Interviewer: Which surface of the target does this binder cover?

Designer: It lies across a strand, neighboring helices and the C-terminal tail of ATP phosphoribosyltransferase from Staphylococcus aureus, where hydrophobic side chains mix with charged ones. All structures and outcomes here are computed predictions, unconfirmed by experiment.

Interviewer: The target's sequence is: MLRIAIAKGRLMDSLINYLDAIEFTTLSETLKNRERQLLLSVDNIECILVKGSDVPIYVEQGIADIGIVGSDILDERHYNVNNLLDMPFGACHFAVAAKPETTNYRKIATSYVHTAEAYFKSKGIDVELIKLNGSVELACVVDMVDGIVDIVQTGTTLEANGLVEKQHISDINARLITNKAAYFKKSQLIEQFIRSLEVSIANA

The starting minibinder, 89 residues long, is: MSLEEELEEEFNRQAIRNRLFFYARRQLYLLAKKYSREEVKRIMRSPEMQERAFQKARKQGELNGMEDDEEIRQLVEELLREVLEELLQ

Backbone model:
Amino acid sequence: MLRIAIAKGRLMDSLINYLDAIEFTTLSETLKNRERQLLLSVDNIECILVKGSDVPIYVEQGIADIGIVGSDILDERHYNVNNLLDMPFGACHFAVAAKPETTNYRKIATSYVHTAEAYFKSKGIDVELIKLNGSVELACVVDMVDGIVDIVQTGTTLEANGLVEKQHISDINARLITNKAAYFKKSQLIEQFIRSLEVSIANA
Amino acid sequence: MSLEEELEEEFNRQAIRNRLFFYARRQLYLLAKKYSREEVKRIMRSPEMQERAFQKARKQGELNGMEDDEEIRQLVEELLREVLEELLQ
Repeated sequence: MLRIAIAKGRLMDSLINYLDAIEFTTLSETLKNRERQLLLSVDNIECILVKGSDVPIYVEQGIADIGIVGSDILDERHYNVNNLLDMPFGACHFAVAAKPETTNYRKIATSYVHTAEAYFKSKGIDVELIKLNGSVELACVVDMVDGIVDIVQTGTTLEANGLVEKQHISDINARLITNKAAYFKKSQLIEQFIRSLEVSIANA
Repeated sequence: MSLEEELEEEFNRQAIRNRLFFYARRQLYLLAKKYSREEVKRIMRSPEMQERAFQKARKQGELNGMEDDEEIRQLVEELLREVLEELLQ
């Protein structure tokens, strides 16, 4: 039995679309039909559906053998896990966003303080970081801050609130992580799962 | 080298191999939908493809602390050849 922690939300949707595209329909249909379930089984796989920020914790604690989570979570802080594979789904990016007329930053709101700090330090720009747990765009709209650091996928939320992307910080994608002990105990099962996520050359 | 170090190196090498297989097979699949078999072979053997594959593999190695560029380039050459051989079957 292989236990896989999967981030809920946009990453789950991106994963489902990817699984459909590679014709892994037993798993994609199971996830589509999850309703309100948090624990699902298909074949020799058990899926644990959690918040993205909790995925690496479930993997680190040995509850899950593999985690599927955004690299934004993994890059924001350290987790005692192994990085198994970068996936070609879940694409988005970190950006600095602000009102079109903004040219200088004194205050920046973000829920990703470490990422924002590293970026501005790398540019030699001294900013005051204000951590918010959500609705970061609002802080800029109501002039609490000069700009924000946030995840941008389509830019639709920025546009709806009169904000524009100013600088690209880094790319984000889905990443597979593994428990350090589990890999050595279950390497055959883990490698089988990785191969099940690959496209078949015979169908090309 | 200790046993722990040997196991970590084995993991890192396999993780790089998995990244390369994943990248190369996906590229092959996408190209095969658009181009002839001969064009796919040419693109997959191109210096541009080799360099892109190397950068993907190197990024994977950096995540886990492996930075031996010579070994990574050898893995890239081997694995791109292996993927192409699967196409020719």

How do they meet?

Designer: The binder's first helix runs from target Phe184 to Ala204, while its third helix sits beside target Asn83 and Asp86. Each mutant is compared with the baseline, the best binder so far.

Interviewer: What happens with threonine in place of Arg19 and glutamine in place of Arg26?

Designer: Predicted binding is stronger, and this becomes the baseline. Both sit on the first helix. Arg19 rests against target Leu85 and Asp86, whereas threonine only brushes that strand. Gln26 settles against target Pro88, which arginine only grazes. A smaller residue may fit better beside the strand, but this pair cannot separate the effects.

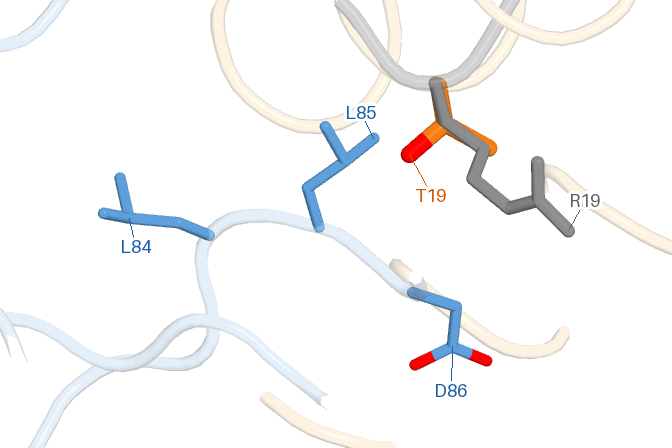
Threonine in place of Arg19 near target Leu84, Leu85 and Asp86, with the old side chain gray, the new one orange and target residues blue. Here and below, any dashes link polar atoms that lie close in one sampled model; a bond that most other predictions lack is treated as absent in the text.

Interviewer: And asparagine in place of Gln14, with leucine in place of Gln26?

Designer: That mutant comes out far behind in the prediction. The shorter Asn14 leaves target Glu191 and hydrogen bonds to target Tyr183. Leu26 keeps target Pro88 and adds Val199, while binder Phe22 loses target Met87. Lost reach at position 14 is plausible, though either replacement could be responsible.

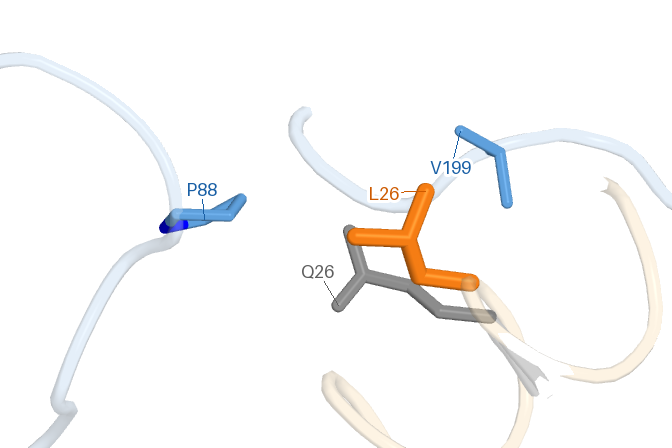
Leucine in place of Gln26, with target Pro88 and Val199.

Interviewer: What about serine in place of Gln14 and isoleucine in place of Arg25?

Designer: Predicted binding is far weaker, with no reliable placement of the binder. In the baseline, Arg25 forms a salt bridge with target Glu198, hydrogen bonds to the backbone of target Val199 and lies against target Ile201. Isoleucine cannot supply those polar interactions, and serine may fall short of target Glu191.

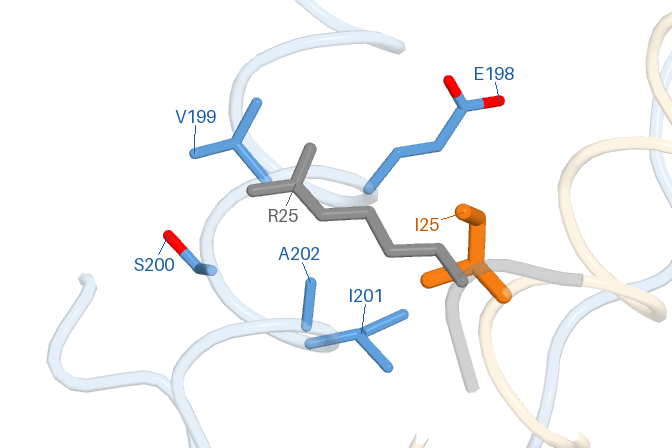
Isoleucine in place of Arg25, with target Glu198, Val199 and Ile201.

Interviewer: Tryptophan in place of Thr19, with threonine in place of Asn64?

Designer: The pair is predicted to weaken binding greatly, and the binder's position becomes uncertain. Tryptophan may crowd target Leu84 and Leu85, while threonine may lose the hydrogen bond from Asn64, on the third helix, to the backbone of target Asn83.

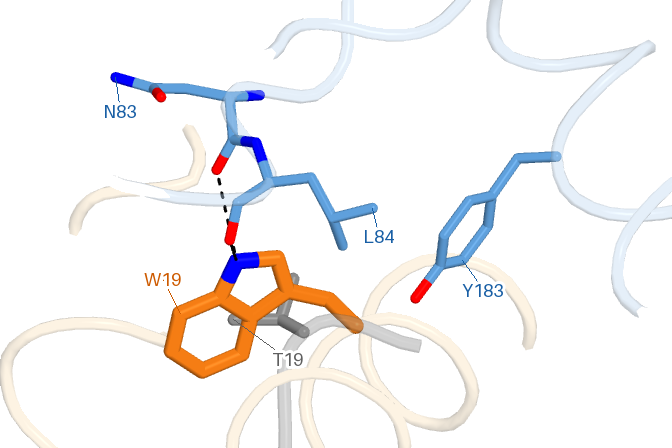
Tryptophan in place of Thr19, with the old binder overlaid on the new pose and target Asn83, Leu84 and Tyr183 shown.

Interviewer: How does leucine in place of Gln60 fare alone?

Designer: It falls far behind in the prediction. Gln60, on the third helix, hydrogen bonds to the backbone of target Asn83. Leucine touches target Asn83 and Leu84 but cannot make that bond, and binder Leu7 and Phe11 both lose target Phe184. This stretch of backbone seems to need a polar partner.

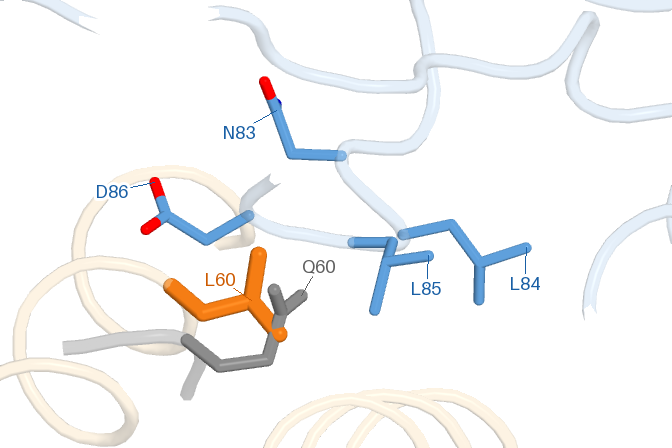
Leucine in place of Gln60, beside target Asn83 through Asp86.

Interviewer: And asparagine in place of Gln14 with valine in place of Asn18?

Designer: Predicted binding is weaker. Both original residues contact target Glu191, Asn18 through a hydrogen bond. Asn14 turns to target Tyr183, and Val18 nestles against target Leu84 and Ile194. The added hydrophobic contact apparently does not make up for leaving the glutamate.

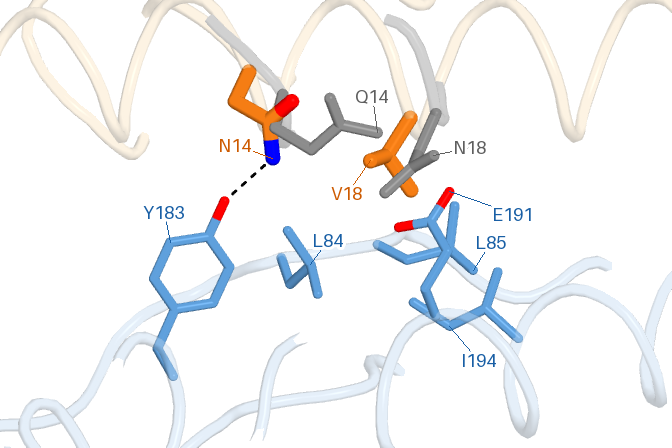
Valine in place of Asn18 and asparagine in place of Gln14, with target Leu84, Tyr183, Glu191 and Ile194.

Interviewer: What of arginine in place of Phe21 and isoleucine in place of Leu28?

Designer: This mutant comes out slightly ahead in the prediction, and both replacements carry forward. Phe21 leans on target Glu198, whereas arginine forms a salt bridge with it, though close to the positive target Arg195. Either residue at position 28 contacts target Ile201. A new attraction partly offset by repulsion could explain the modest gain, but neither replacement is isolated.

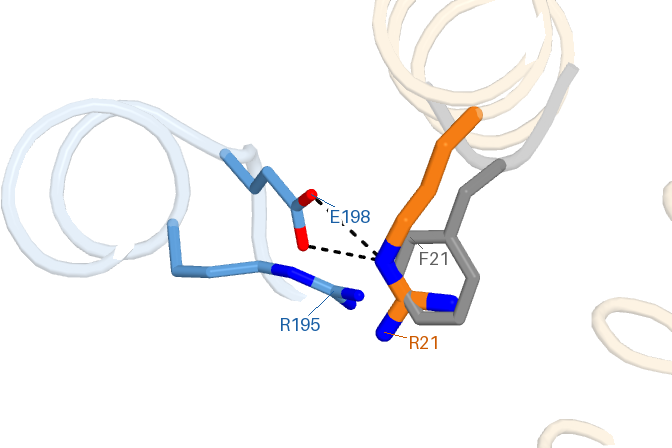
Arginine in place of Phe21, with target Arg195 and Glu198.

Interviewer: Serine in place of Ala15, with leucine in place of Ala32?

Designer: Predicted binding is about the same, so the baseline stays. Serine loosens the contact with target Leu84, and leucine meets target Ala204 as alanine does. Binder Glu8 gains a salt bridge to target Lys180 while binder Arg25 and Ile28 lose target Ile201, so gains and losses may cancel.

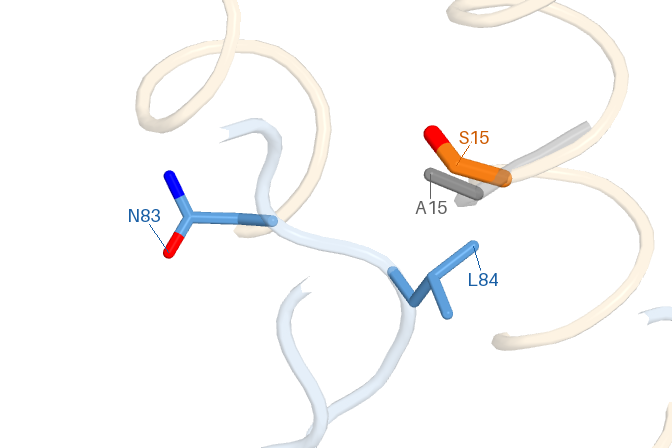
Serine in place of Ala15, with target Asn83 and Leu84.

Interviewer: What does valine in place of Thr19 do?

Designer: It comes out roughly level in the prediction, and threonine stays. In this baseline, Thr19 hydrogen bonds to the backbone of target Asp86. The similarly sized valine rests on target Leu85 instead, suggesting that compact shape matters more here than the hydroxyl.

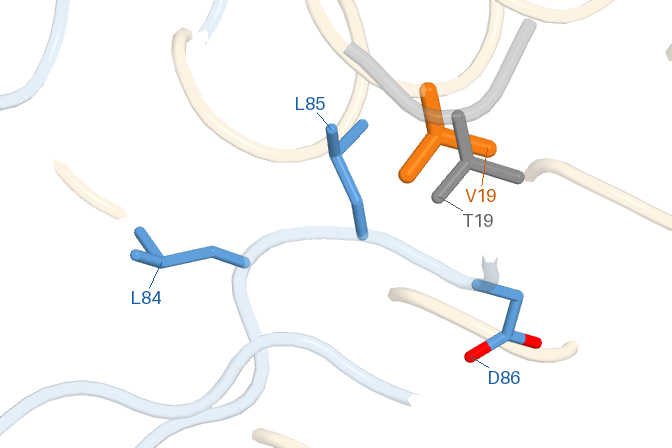
Valine in place of Thr19, with target Leu84, Leu85 and Asp86.

Interviewer: And phenylalanine in place of Ala32 with glutamine in place of Lys59?

Designer: Predicted binding hardly changes, and neither is kept. The ring finds the same partner as alanine, target Ala204. Lys59 only skims target Arg175 in this baseline, so little seems lost when glutamine makes no lasting contact.

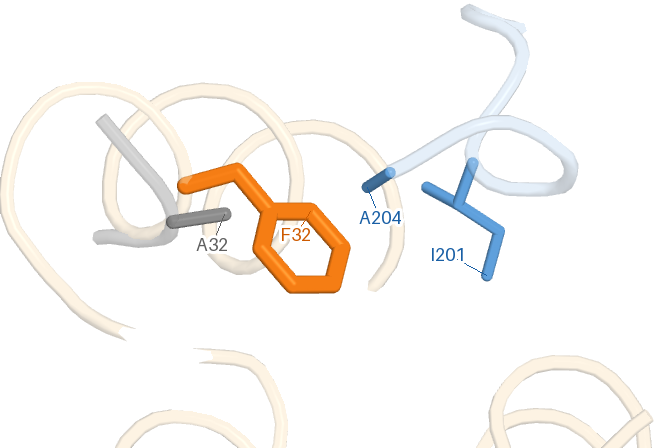
Phenylalanine in place of Ala32, with target Ile201 and Ala204.

Interviewer: How about glycine in place of Asn18 and asparagine in place of Arg21?

Designer: Together they are predicted to weaken binding sharply. Glycine gives up the hydrogen bond to target Glu191 and the contact with target Ile194, and may destabilize the helix. Asn21 trades the salt bridge with target Glu198 for a hydrogen bond. Binder Gln14 also loses target Glu191, so several losses probably add up.

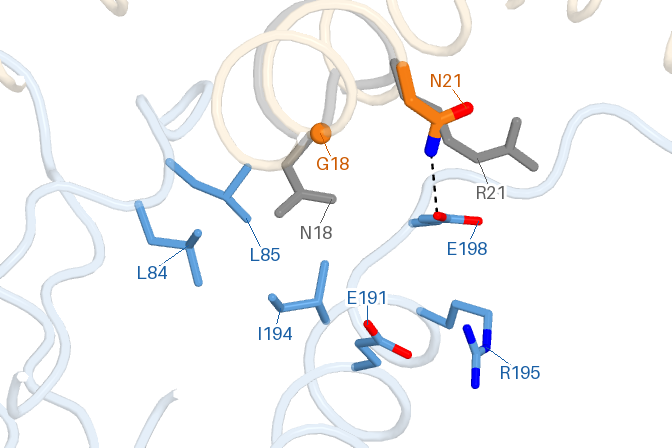
Glycine in place of Asn18 and asparagine in place of Arg21, with target Glu191, Ile194, Arg195 and Glu198.

Interviewer: Serine in place of Leu7, with methionine in place of Arg25?

Designer: The prediction puts this far behind, without a trustworthy binding arrangement. Serine removes the hydrophobic side chain that meets target Phe184. Methionine is long and flexible like arginine but has no charge to pair with target Glu198. Either loss could matter.

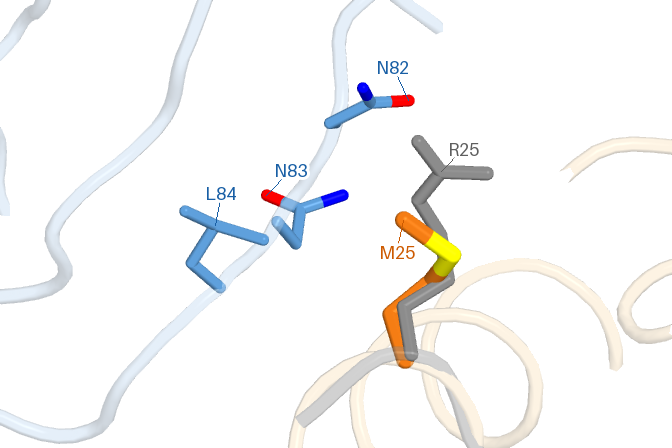
Methionine in place of Arg25, with the old binder overlaid on the new pose and target Asn82, Asn83 and Leu84 shown.

Interviewer: What about arginine in place of Gln14?

Designer: Predicted binding is slightly weaker. Gln14 hydrogen bonds to target Glu191 in this baseline, whereas arginine makes only glancing contact with target Tyr183, Ser187 and Glu191. No salt bridge forms despite the opposite charges, so fit appears to count for more than charge here.

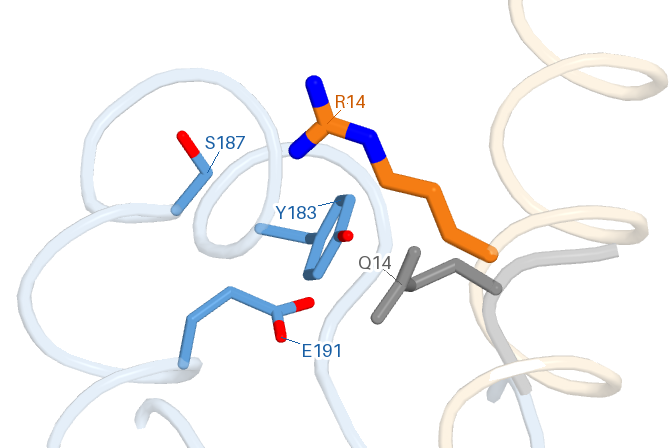
Arginine in place of Gln14, with target Tyr183, Ser187 and Glu191.

Interviewer: And leucine in place of Ala32 with leucine in place of Lys56?

Designer: That mutant comes out behind in the prediction. Leu32 still meets target Ala204, while Leu56, on the third helix, loses lysine's salt bridge to target Asp86. The earlier tolerance of large residues at 32 points toward position 56. Yet the Val19 mutant loses the same bridge at no apparent cost, so the contacts do not fully explain this.

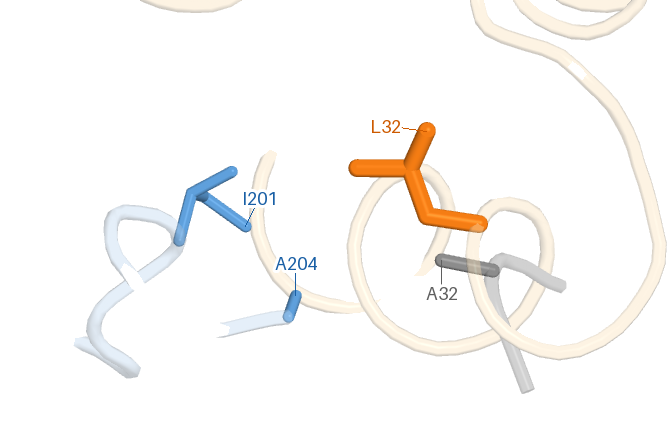
Leucine in place of Ala32, with target Ile201 and Ala204.

Interviewer: What happens with arginine in place of Gln26?

Designer: It is predicted to strengthen binding slightly and joins the baseline, restoring the starting residue. Both side chains lie against target Pro88. Elsewhere, binder Leu63 and Asn64 gain hydrogen bonds to target Asn83, while binder Thr19 and Lys56 lose their bonds to target Asp86, leaving the cause unclear. The result does suggest that the first mutant's gain comes from Thr19.

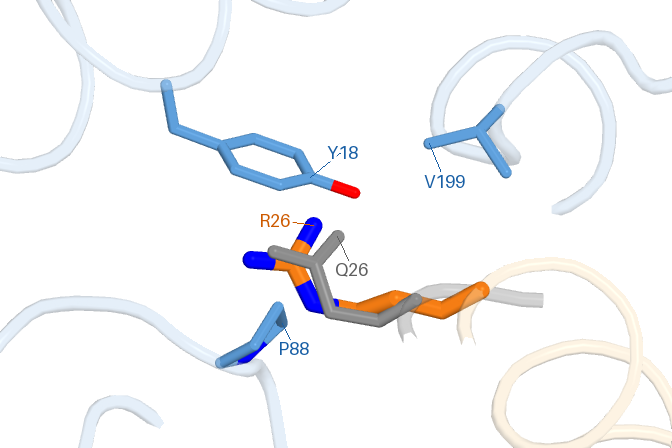
Arginine in place of Gln26, with target Tyr18, Pro88 and Val199.

Interviewer: Tyrosine in place of Arg25, with tryptophan in place of Leu87?

Designer: Predicted binding is much weaker, and no dependable complex emerges. Tyrosine cannot reproduce the salt bridge to target Glu198. Tryptophan may also be too bulky where Leu87, on the binder's fourth helix, meets target Ala204.

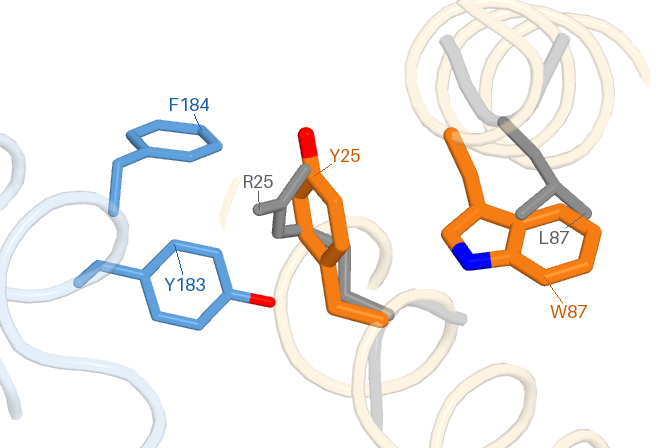
Tyrosine in place of Arg25 and tryptophan in place of Leu87, with the old binder overlaid on the new pose and target Tyr183 and Phe184 shown.

Interviewer: And serine in place of Phe22 with histidine in place of Arg25?

Designer: This lands far behind in the prediction, too uncertain in placement to read new contacts. Phe22 covers a largely hydrophobic patch of target Leu85, Met87, Pro88, Leu197 and Glu198, which serine would probably leave unfilled. Histidine, shorter and mostly neutral, is an unlikely substitute for arginine at target Glu198.

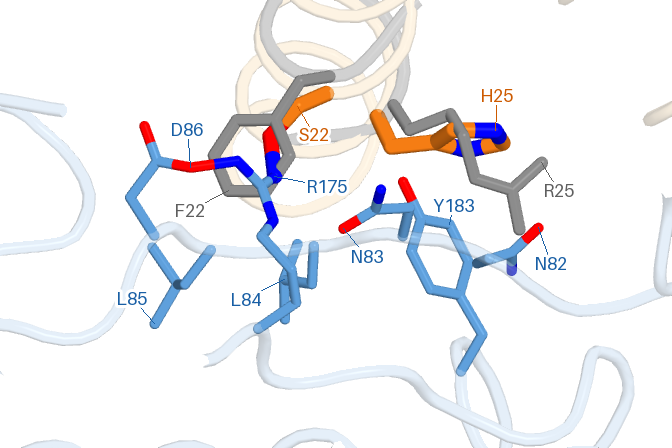
Serine in place of Phe22 and histidine in place of Arg25, with the old binder overlaid on the new pose and target Asn82 through Asp86, Arg175 and Tyr183 shown.

Interviewer: Which design ranks highest overall?

Designer: The one with threonine in place of Arg19, arginine in place of Phe21 and isoleucine in place of Leu28. Its predicted binding is far stronger than the starting binder's, and its interface is modelled with confidence. Its sequence is: MSLEEELEEEFNRQAIRNTLRFYARRQIYLLAKKYSREEVKRIMRSPEMQERAFQKARKQGELNGMEDDEEIRQLVEELLREVLEELLQ

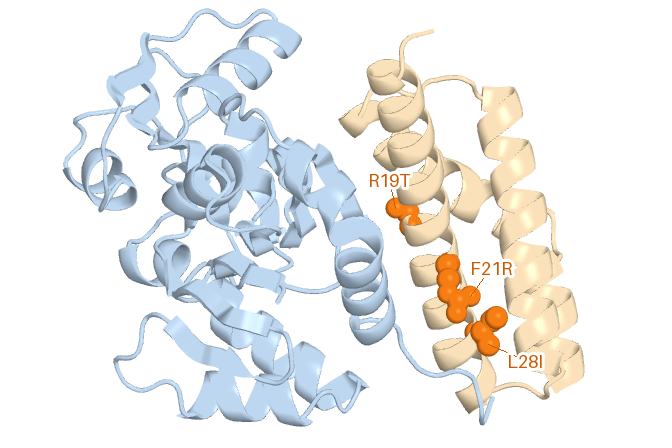
The whole final complex, with the target pale blue, the binder pale orange and side chains that differ from the start as orange spheres.

Interviewer: So what does this target want from a binder?

Designer: The predictions favor hydrophobic contacts flanked by well-placed polar ones. On the first helix, Leu7 and Phe11 cover the area around target Tyr183 and Phe184, and Phe22 covers the patch around target Met87. Gln14 and Asn18 offer amides to target Glu191, while Arg21 and Arg25 offer positive charge to target Glu198. On the third helix, Gln60 and Asn64 hydrogen bond to the backbone of target Asn83, with the clearest evidence for Gln60.

They also favor compact threonine or valine at binder position 19 and, slightly, arginine at 26, while extra bulk at 32 shows no benefit. They disfavor leucine at 60, changing the reach of Gln14, and removing the amide at 18. Every mutant lacking Arg25 falls far behind too, so keeping it is prudent, although each of those carries a second replacement.